The target is 7,8-dihydroneopterin aldolase from a Vulcanimicrobiota bacterium.

Target sequence: MDRITLRGVRAYGRHGYAAAERERRQVFAIDLSAEIDLRGAASSDDLSQTMDYASLHARLVHVVASTSYALLERLAADLLDAVFDDRRVVSAELTLSKPGILDGATPSVTLERFNPRYEAP

Starting nanobody (VHH), numbered sequentially along the chain: QVQLQESGGGLVQAGGSLRLSCAASGQGVEEYAMGWFRQAPGKEREFVALIRPGGGKIYYADSVQGRFTISRDNAETTVYLQMNSLKPEDTAVYYCAALYLSRDGEEPPYWYWGQGTQVTVSS

This is the structural model for those sequences.
């Protein structure tokens, strides 16, 4: 199955288990790989037959900016939910990280999910 | 065409276990992803679990992760759902589903659905 990938997304938001963490903006990094049939787009050169990755980028950034969660897993689930608004997406893998926040170490979570909204024509 | 026949539904006490089976027949069924959805009265149908063919990836809804296990026989014609630690909120009609994931032309083939099997979890 074909895939679209968006790596290195930087987004800013207020997330963290400690209440003080949710009072300040932090940077988060997102890597996304989405399984989607691209044969139509590849043959037609038609943007409507693929994911608009600029629009997708904006949606991911918006989710991080407009929500506030304690757990990376919960934020990652919301990010995947936004990806799954495109019913052509079959499945996706999303990694959400806080770069370097543990003395240079980067904590991250990776979620891999089937799109329950996937619609066969 | 693919035809799906569920079995194994019934009444079970909370904390109990139940195993659903779904036998698939038809041309090329071994190449389909197979799984389960459920629908409680007055609710939308919700995804439960899916297993891809050929020892492929397995997916679970978050609400059942760690309690339910999906598996498939060696011939890839029967899918099973082992449901452990059942709760009253698991009560629903469980539908077997088969999906051809985008192997041909512009459109995947069809979702095929079984008739459903009732699972009732009592306190």
């Amino acid at each position: 199955m074909d895939r679209i990938t968006l790596r290195g997304v930087r987004a800013y938001g207020r997330h963290g288990y400690a209440a003080a963490e949710r009072e300040r903006r932090q940077v988060f990094a997102i890597d996304l790989s989405a399984e989607i049939d691209l044969r139509g787009a590849a043959s037609s050169d038609d943007l409507s037959q693929t994911m608009d990755y600029a629009s997708l980028h904006a949606r991911l950034v918006h989710v991080v900016a407009s929500t506030s969660y304690a757990l990376l897993e919960r934020l990652a689930a919301d990010l995947l939910d936004a990806v799954f608004d495109d019913r052509r997406v079959v499945s996706a893998e999303l990694t959400l990280s806080k770069p370097g926040i543990l003395d240079g170490a980067t904590p991250s979570v990776t979620l891999e999910r089937f799109n329950p909204r996937y619609e066969a024509p | 065409q693919v035809q799906l026949q569920e079995s194994g539904g019934g009444l079970v006490q909370a904390g109990g276990s139940l195993r659903l089976s779904c036998a698939a027949s038809g041309q090329g069924v071994e190449e389909y992803a197979m799984g389960w959805f459920r629908q409680a009265p007055g609710k939308e149908r919700e995804f439960v679990a899916l297993i891809r063919p050929g020892g492929g990836k397995i997916y679970y809804a978050d609400s059942v992760q760690g309690r339910f296990t999906i598996s498939r026989d060696n011939a890839e014609t029967t899918v099973y759902l082992q449901m452990n630690s059942l709760k009253p909120e698991d009560t629903a009609v469980y539908y077997c589903a088969a999906l051809y994931l985008s192997r041909d032309g512009e459109e995947p083939p069809y979702w095929y659905w079984g008739q459903g099997t009732q699972v009732t979890v009592s306190s």

Every structure and binding outcome here is a computed prediction, not a measurement.

## Round 1: Y100N

The first mutation replaces Y100, a tyrosine in the binder's CDR3 loop that has no consistent contact with the target. Predicted binding is stronger, and Y100N becomes the baseline, the design on which new mutations are tried.

N100 has no consistent contact either, but other loop residues gain some. Binder R103 now lies against target M1 and forms a salt bridge with D2, while binder E107 gains a backbone hydrogen bond with target R39. Removing the bulky ring may let the loop settle differently.

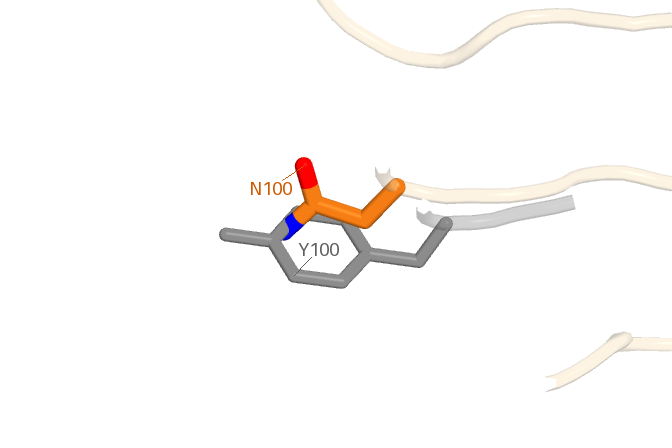
Y100N, with the old side chain gray and the new one orange; target residues, blue in other close-ups, are too distant to be drawn. In every panel, a dashed line is a polar contact in that particular model; a bond that most other predictions lack is treated as absent in the text.

## Round 2: L50I/L101I/R103N

In CDR2, L50 rests on target F114. In CDR3, L101 meets target V90, and R103 reaches target M1, D2 and the similarly charged R39. The triple mutant scores below the baseline and is dropped.

I50 still meets F114, but I101 only grazes V90 and M1, and N103 trades the D2 salt bridge for a hydrogen bond. Either loss could outweigh the packing gained elsewhere.

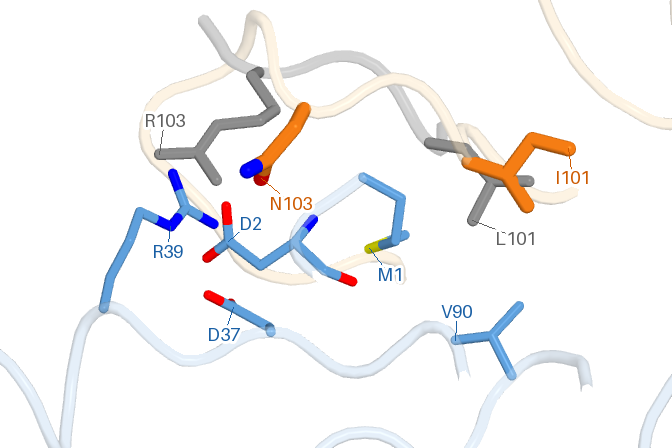
R103N and L101I beside target M1, D2, D37, R39 and V90.

## Round 3: L50T/R103I/E106L

This round puts a small polar residue where L50 meets target F114, removes the charge that pairs R103 with target D2, and replaces E106, which has a backbone hydrogen bond with target R39. The modelled interaction gets far weaker, so none of these is kept.

The binder can no longer be placed reliably on the target. Poorer hydrophobic cover for F114 is one possible cause, but there are no dependable contacts to check.

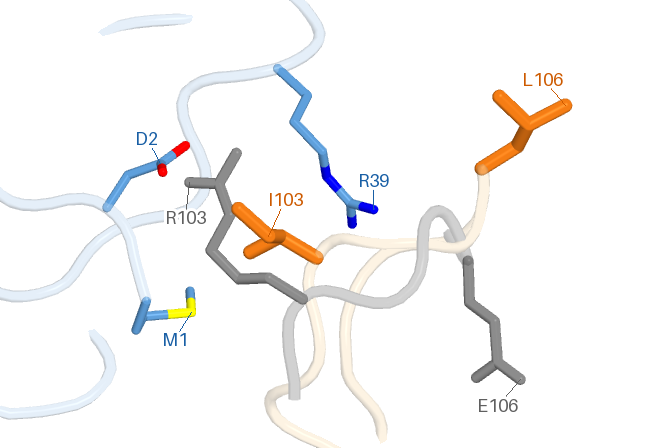
R103I and E106L with target M1, D2 and R39.

## Round 4: Y59W

Y59, in CDR2, lies across target S91, R113 and F114. With tryptophan in its place, predicted binding is about the same, and the baseline keeps tyrosine.

W59 covers the same target residues, while a few CDR3 contacts come and go. The site appears to accept a larger aromatic ring without rewarding it.

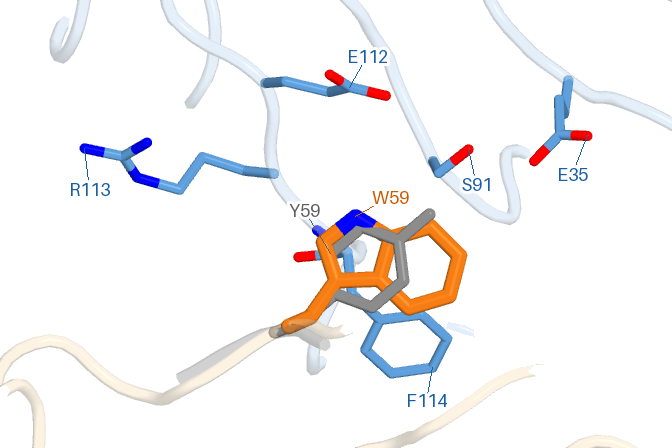
Y59W among target E35, S91, E112, R113 and F114.

## Round 5: L99I/R103S/Y110R

All three mutations fall in CDR3, where L99 leans on target Y118, R103 pairs with target D2, and Y110 brushes target A120. The variant scores level with the baseline and is not adopted.

I99 still meets Y118, S103 has a backbone hydrogen bond with target R39 in place of the salt bridge, and R110 reaches target P121. Elsewhere the loop gains packing and loses backbone hydrogen bonds, so the effects may cancel.

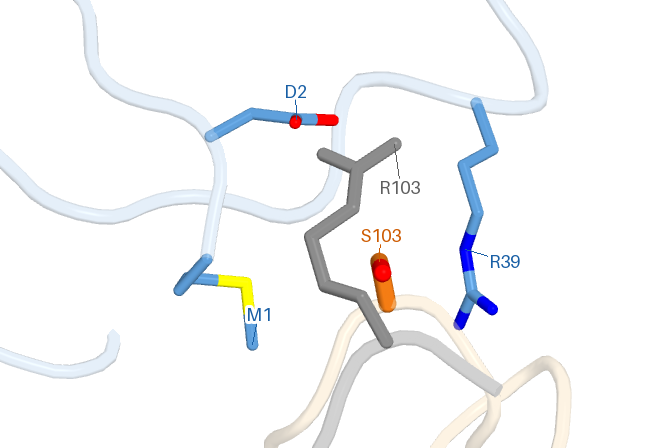
R103S next to target M1, D2 and R39.

## Round 6: L99Y

Here only L99 changes, putting a tyrosine where leucine sits against target Y118. Predicted binding is much weaker, and leucine stays.

No reliable arrangement of the complex emerges. Pairing two aromatic rings can be favorable, but this site probably lacks room for a longer, more rigid side chain.

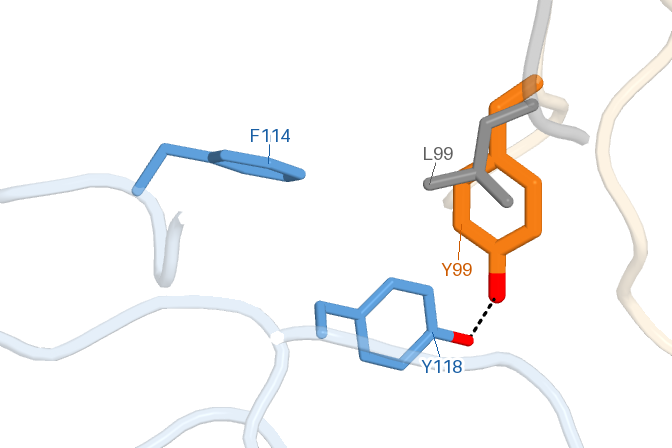
L99Y with target F114 and Y118.

## Round 7: G105N

G105, in CDR3, makes only glancing contact with target R39. The asparagine variant scores above the baseline, which now becomes Y100N/G105N.

N105 forms a backbone hydrogen bond with R39, and binder P109 settles against target Y118. Glycine is unusually flexible, so replacing it may steady the loop in a shape that suits both contacts.

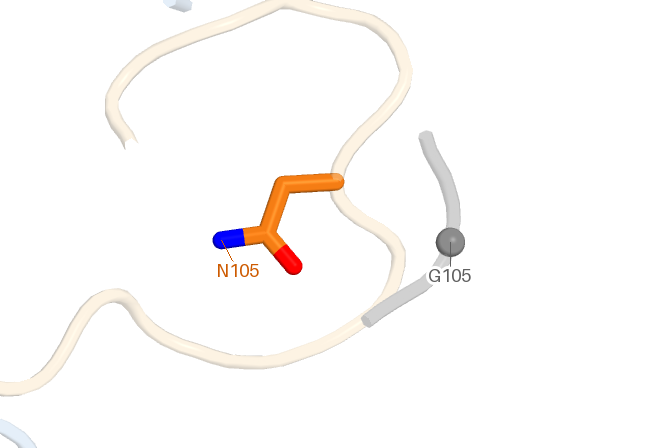
G105N, with the old binder laid onto the new pose and no target residue near enough to draw.

## Round 8: Y110Q

In this baseline, binder Y110 rests against target A120. Swapping it for glutamine leaves the modelled interaction essentially unchanged, and the mutation is set aside.

Q110 makes the same contact. Alanine offers little surface, which may be why an aromatic ring has no advantage here.

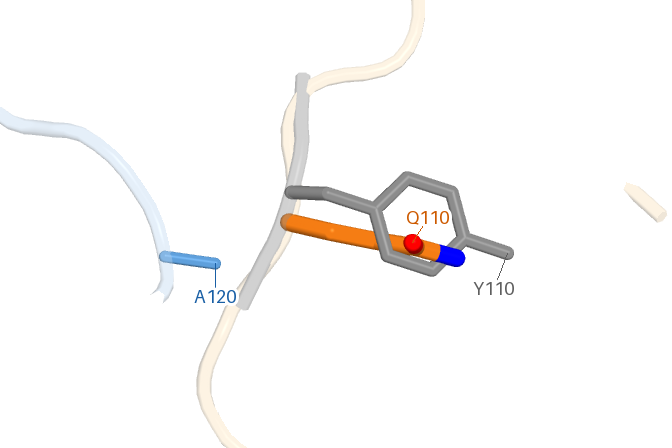
Y110Q beside target A120.

## Round 9: L99I/N105S/E106P

Binder L99 now sits against both F114 and Y118 of the target. N105 has its backbone hydrogen bond with target R39, which E106 just brushes. Changing all three makes predicted binding far weaker, and the baseline holds.

I99 only skims target Y118 and A120, S105 loses the hydrogen bond, and P106 has no lasting contact. Binder P109 also loses its packing and backbone hydrogen bond with Y118. Despite some new contacts elsewhere, the loop seems to have loosened its hold, though no single mutation can be blamed.

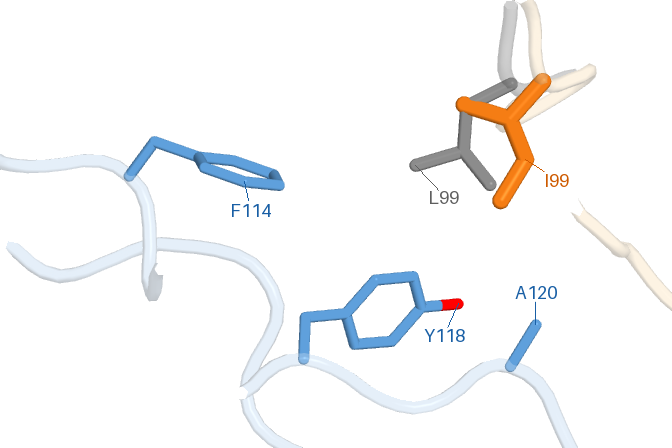
L99I near target F114, Y118 and A120.

## Round 10: E106R

This mutation reverses the charge of binder E106, which lightly touches the positively charged target R39. The result scores about the same as the baseline and is not carried forward.

R106 touches R39 just as lightly, while binder P109 loses its packing with target Y118. If attraction between E106 and R39 mattered much, reversing it should carry a cost.

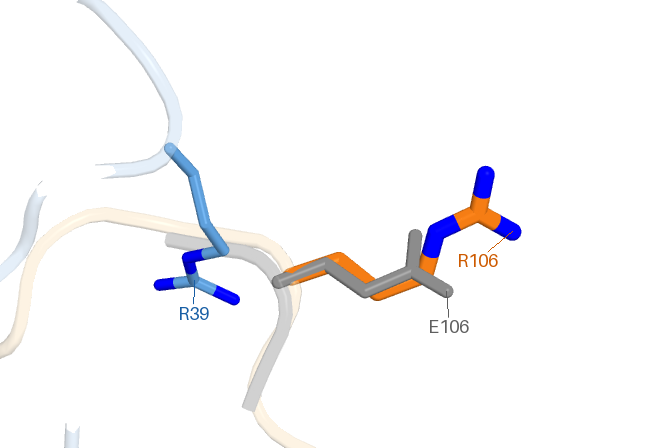
E106R alongside target R39.

## Round 11: Y59H/N105Q/Y110D

Binder Y59 spans target S91, R113 and F114, N105 hydrogen-bonds with target R39, and Y110 meets target A120. With all three replaced, the modelled interaction gets weaker, and the set is discarded.

Q105 and D110 preserve their contacts, but H59 retains only F114, and binder P109 eases off target Y118. The smaller ring at 59 is a plausible cause, although it is not tested alone.

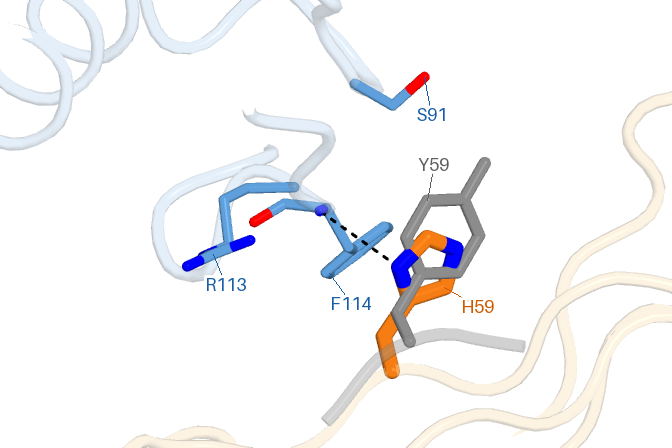
Y59H with target S91, R113 and F114.

## Round 12: M34L/L99I/N105S

M34, in CDR1, has no regular contact with the target, whereas L99 meets target F114 and Y118, and N105 bonds with target R39. This combination scores far below the baseline and goes no further.

L34 remains out of contact and S105 keeps the backbone hydrogen bond, while I99 holds Y118 but loses F114. That modest change does not fully explain so large a drop.

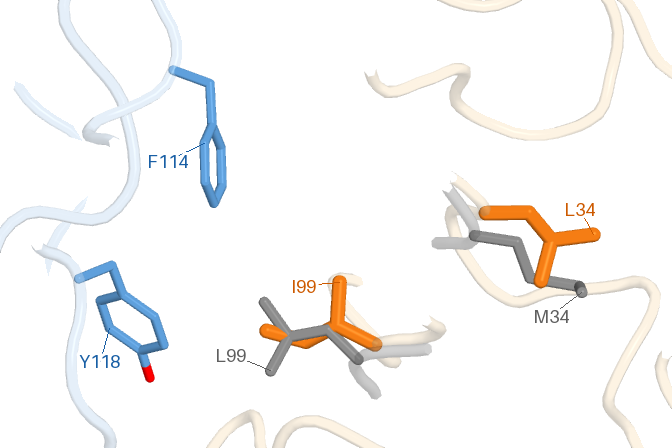
L99I and M34L, shown with target F114 and Y118.

## Round 13: R103L

In the current baseline's model, binder R103 only grazes target M1. Predicted binding is little changed by leucine, so arginine remains.

L103 nestles against target M1, D2, D37 and R39, while binder P109 gives up its packing with target Y118. Most of those new neighbors are charged, so a hydrophobic side chain may gain little by touching them.

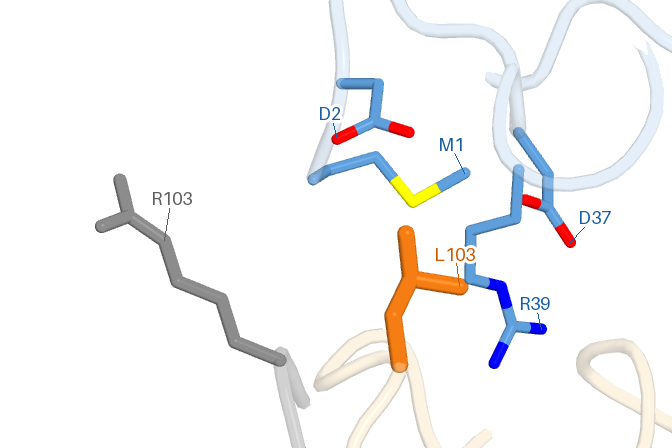
R103L among target M1, D2, D37 and R39.

## Round 14: L99I

L99I now appears alone, changing the shape but not the size of the side chain against target F114 and Y118. The modelled interaction gets weaker, and the baseline keeps L99.

I99 loses F114 and scarcely reaches Y118, and binder P109 loses both its packing and its hydrogen bond with Y118. Isoleucine branches closer to the backbone, which probably spoils the fit. It was tolerated in round 5, but with different companion mutations and in a baseline where L99 had no F114 contact to lose. The larger drops in rounds 9 and 12 suggest an added cost from the other mutations there, perhaps the shared N105S.

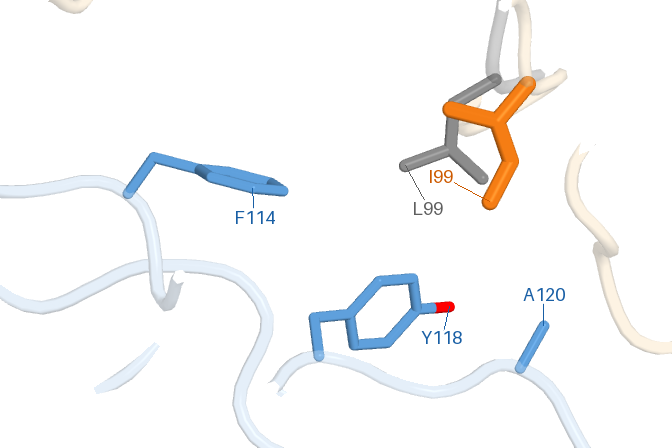
L99I facing target F114, Y118 and A120.

## Round 15: E106K

Binder E106, at the fringe of target R39, now becomes lysine. The variant scores on a par with the baseline, which stays as it is.

K106 remains at the fringe, and binder L101 picks up a contact with target M1. Together with round 10, this suggests that charge matters little at 106.

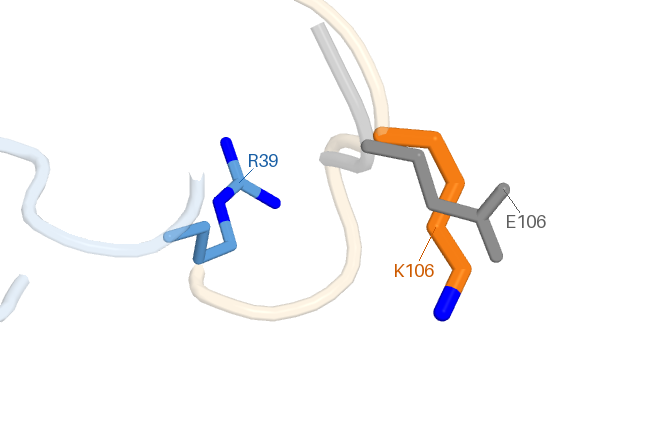
E106K near target R39.

## Round 16: L101M

Binder L101 makes a hydrophobic contact with V90, on a target strand. With methionine there, predicted binding is weaker, and the mutation is dropped.

M101 still meets V90, so the contacts alone do not explain the result. A more flexible side chain may cost more to hold in place.

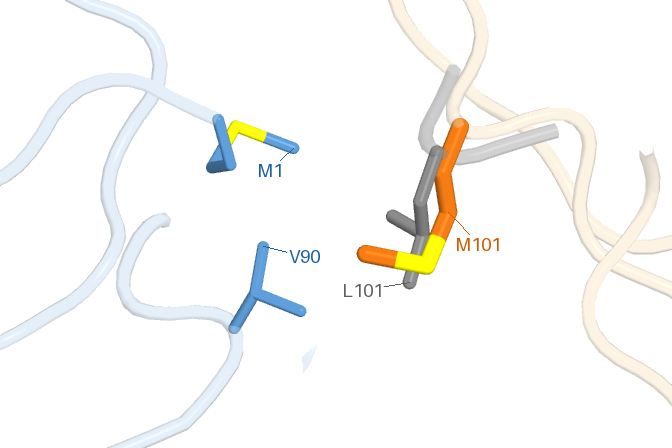
L101M beside target M1 and V90.

## Round 17: E31K/E106P/Y110K

E31, in CDR1, has no persistent contact with the target. In CDR3, E106 skims target R39 and Y110 rests on target A120. The modelled interaction gets stronger, and all three mutations join the baseline.

The contacts offer no clear reason: K31 stays out of contact, P106 only skims R39, and K110 touches A120 less than tyrosine did. Proline may stiffen the loop, or the added positive charge may suit a site with several acidic residues. Neither idea is isolated, and E106P was also part of the much weaker variant in round 9.

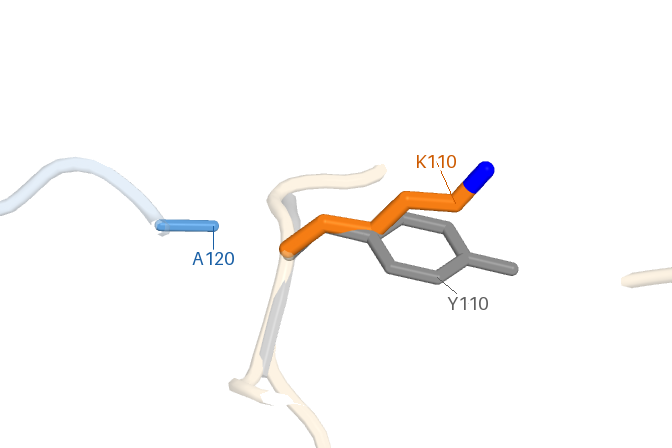
Y110K next to target A120.

## Round 18: Y59A

Alanine removes the ring that binder Y59 lays over target S91, R113 and F114. Predicted binding is far weaker, so tyrosine is retained.

A59 manages only a faint contact with F114. Since tryptophan is tolerated and the histidine-containing variant scores lower, this position appears to need a broad aromatic surface.

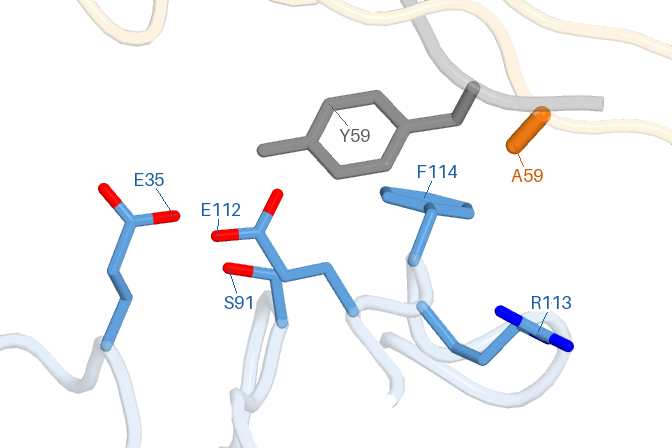
Y59A with target E35, S91, E112, R113 and F114.

## The final design

The best design overall comes from round 17 and carries E31K/Y100N/G105N/E106P/Y110K. Its predicted binding is far stronger than the starting nanobody's, with moderate confidence in the modelled interface.

Final sequence: QVQLQESGGGLVQAGGSLRLSCAASGQGVEKYAMGWFRQAPGKEREFVALIRPGGGKIYYADSVQGRFTISRDNAETTVYLQMNSLKPEDTAVYYCAALNLSRDNPEPPKWYWGQGTQVTVSS

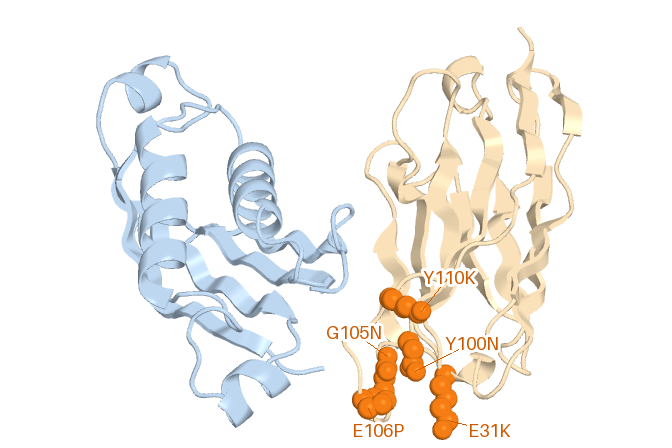
The final complex, with the target pale blue, the binder pale orange and the side chains that differ from the start as orange spheres.

## What this target wants

The predictions favor a close hydrophobic fit around target F114 and Y118. Binder F47, L50, Y59, L99 and W111 gather around F114, while L99, P109 and W111 hold Y118, the last two adding hydrogen bonds. Salt bridges link binder R52, K57 and D62 to target E35, E112 and R113, respectively, although no round tests them.

Among the positions tested, the models prefer a large aromatic at 59, either tyrosine or tryptophan, and leucine at both 99 and 101. They also favor asparagine over the original residues at 100 and 105, apparently by helping CDR3 settle against target R39 and its surroundings. Positions 103, 106 and 110 each accept quite different side chains, and lysines at 31 and 110 with proline at 106 are favored as a set.

The predictions argue against shrinking the ring at 59, putting tyrosine at 99, or assuming that a similar hydrophobic residue can stand in for leucine: even isoleucine at 99 or methionine at 101, tried alone, weakens the modelled interaction.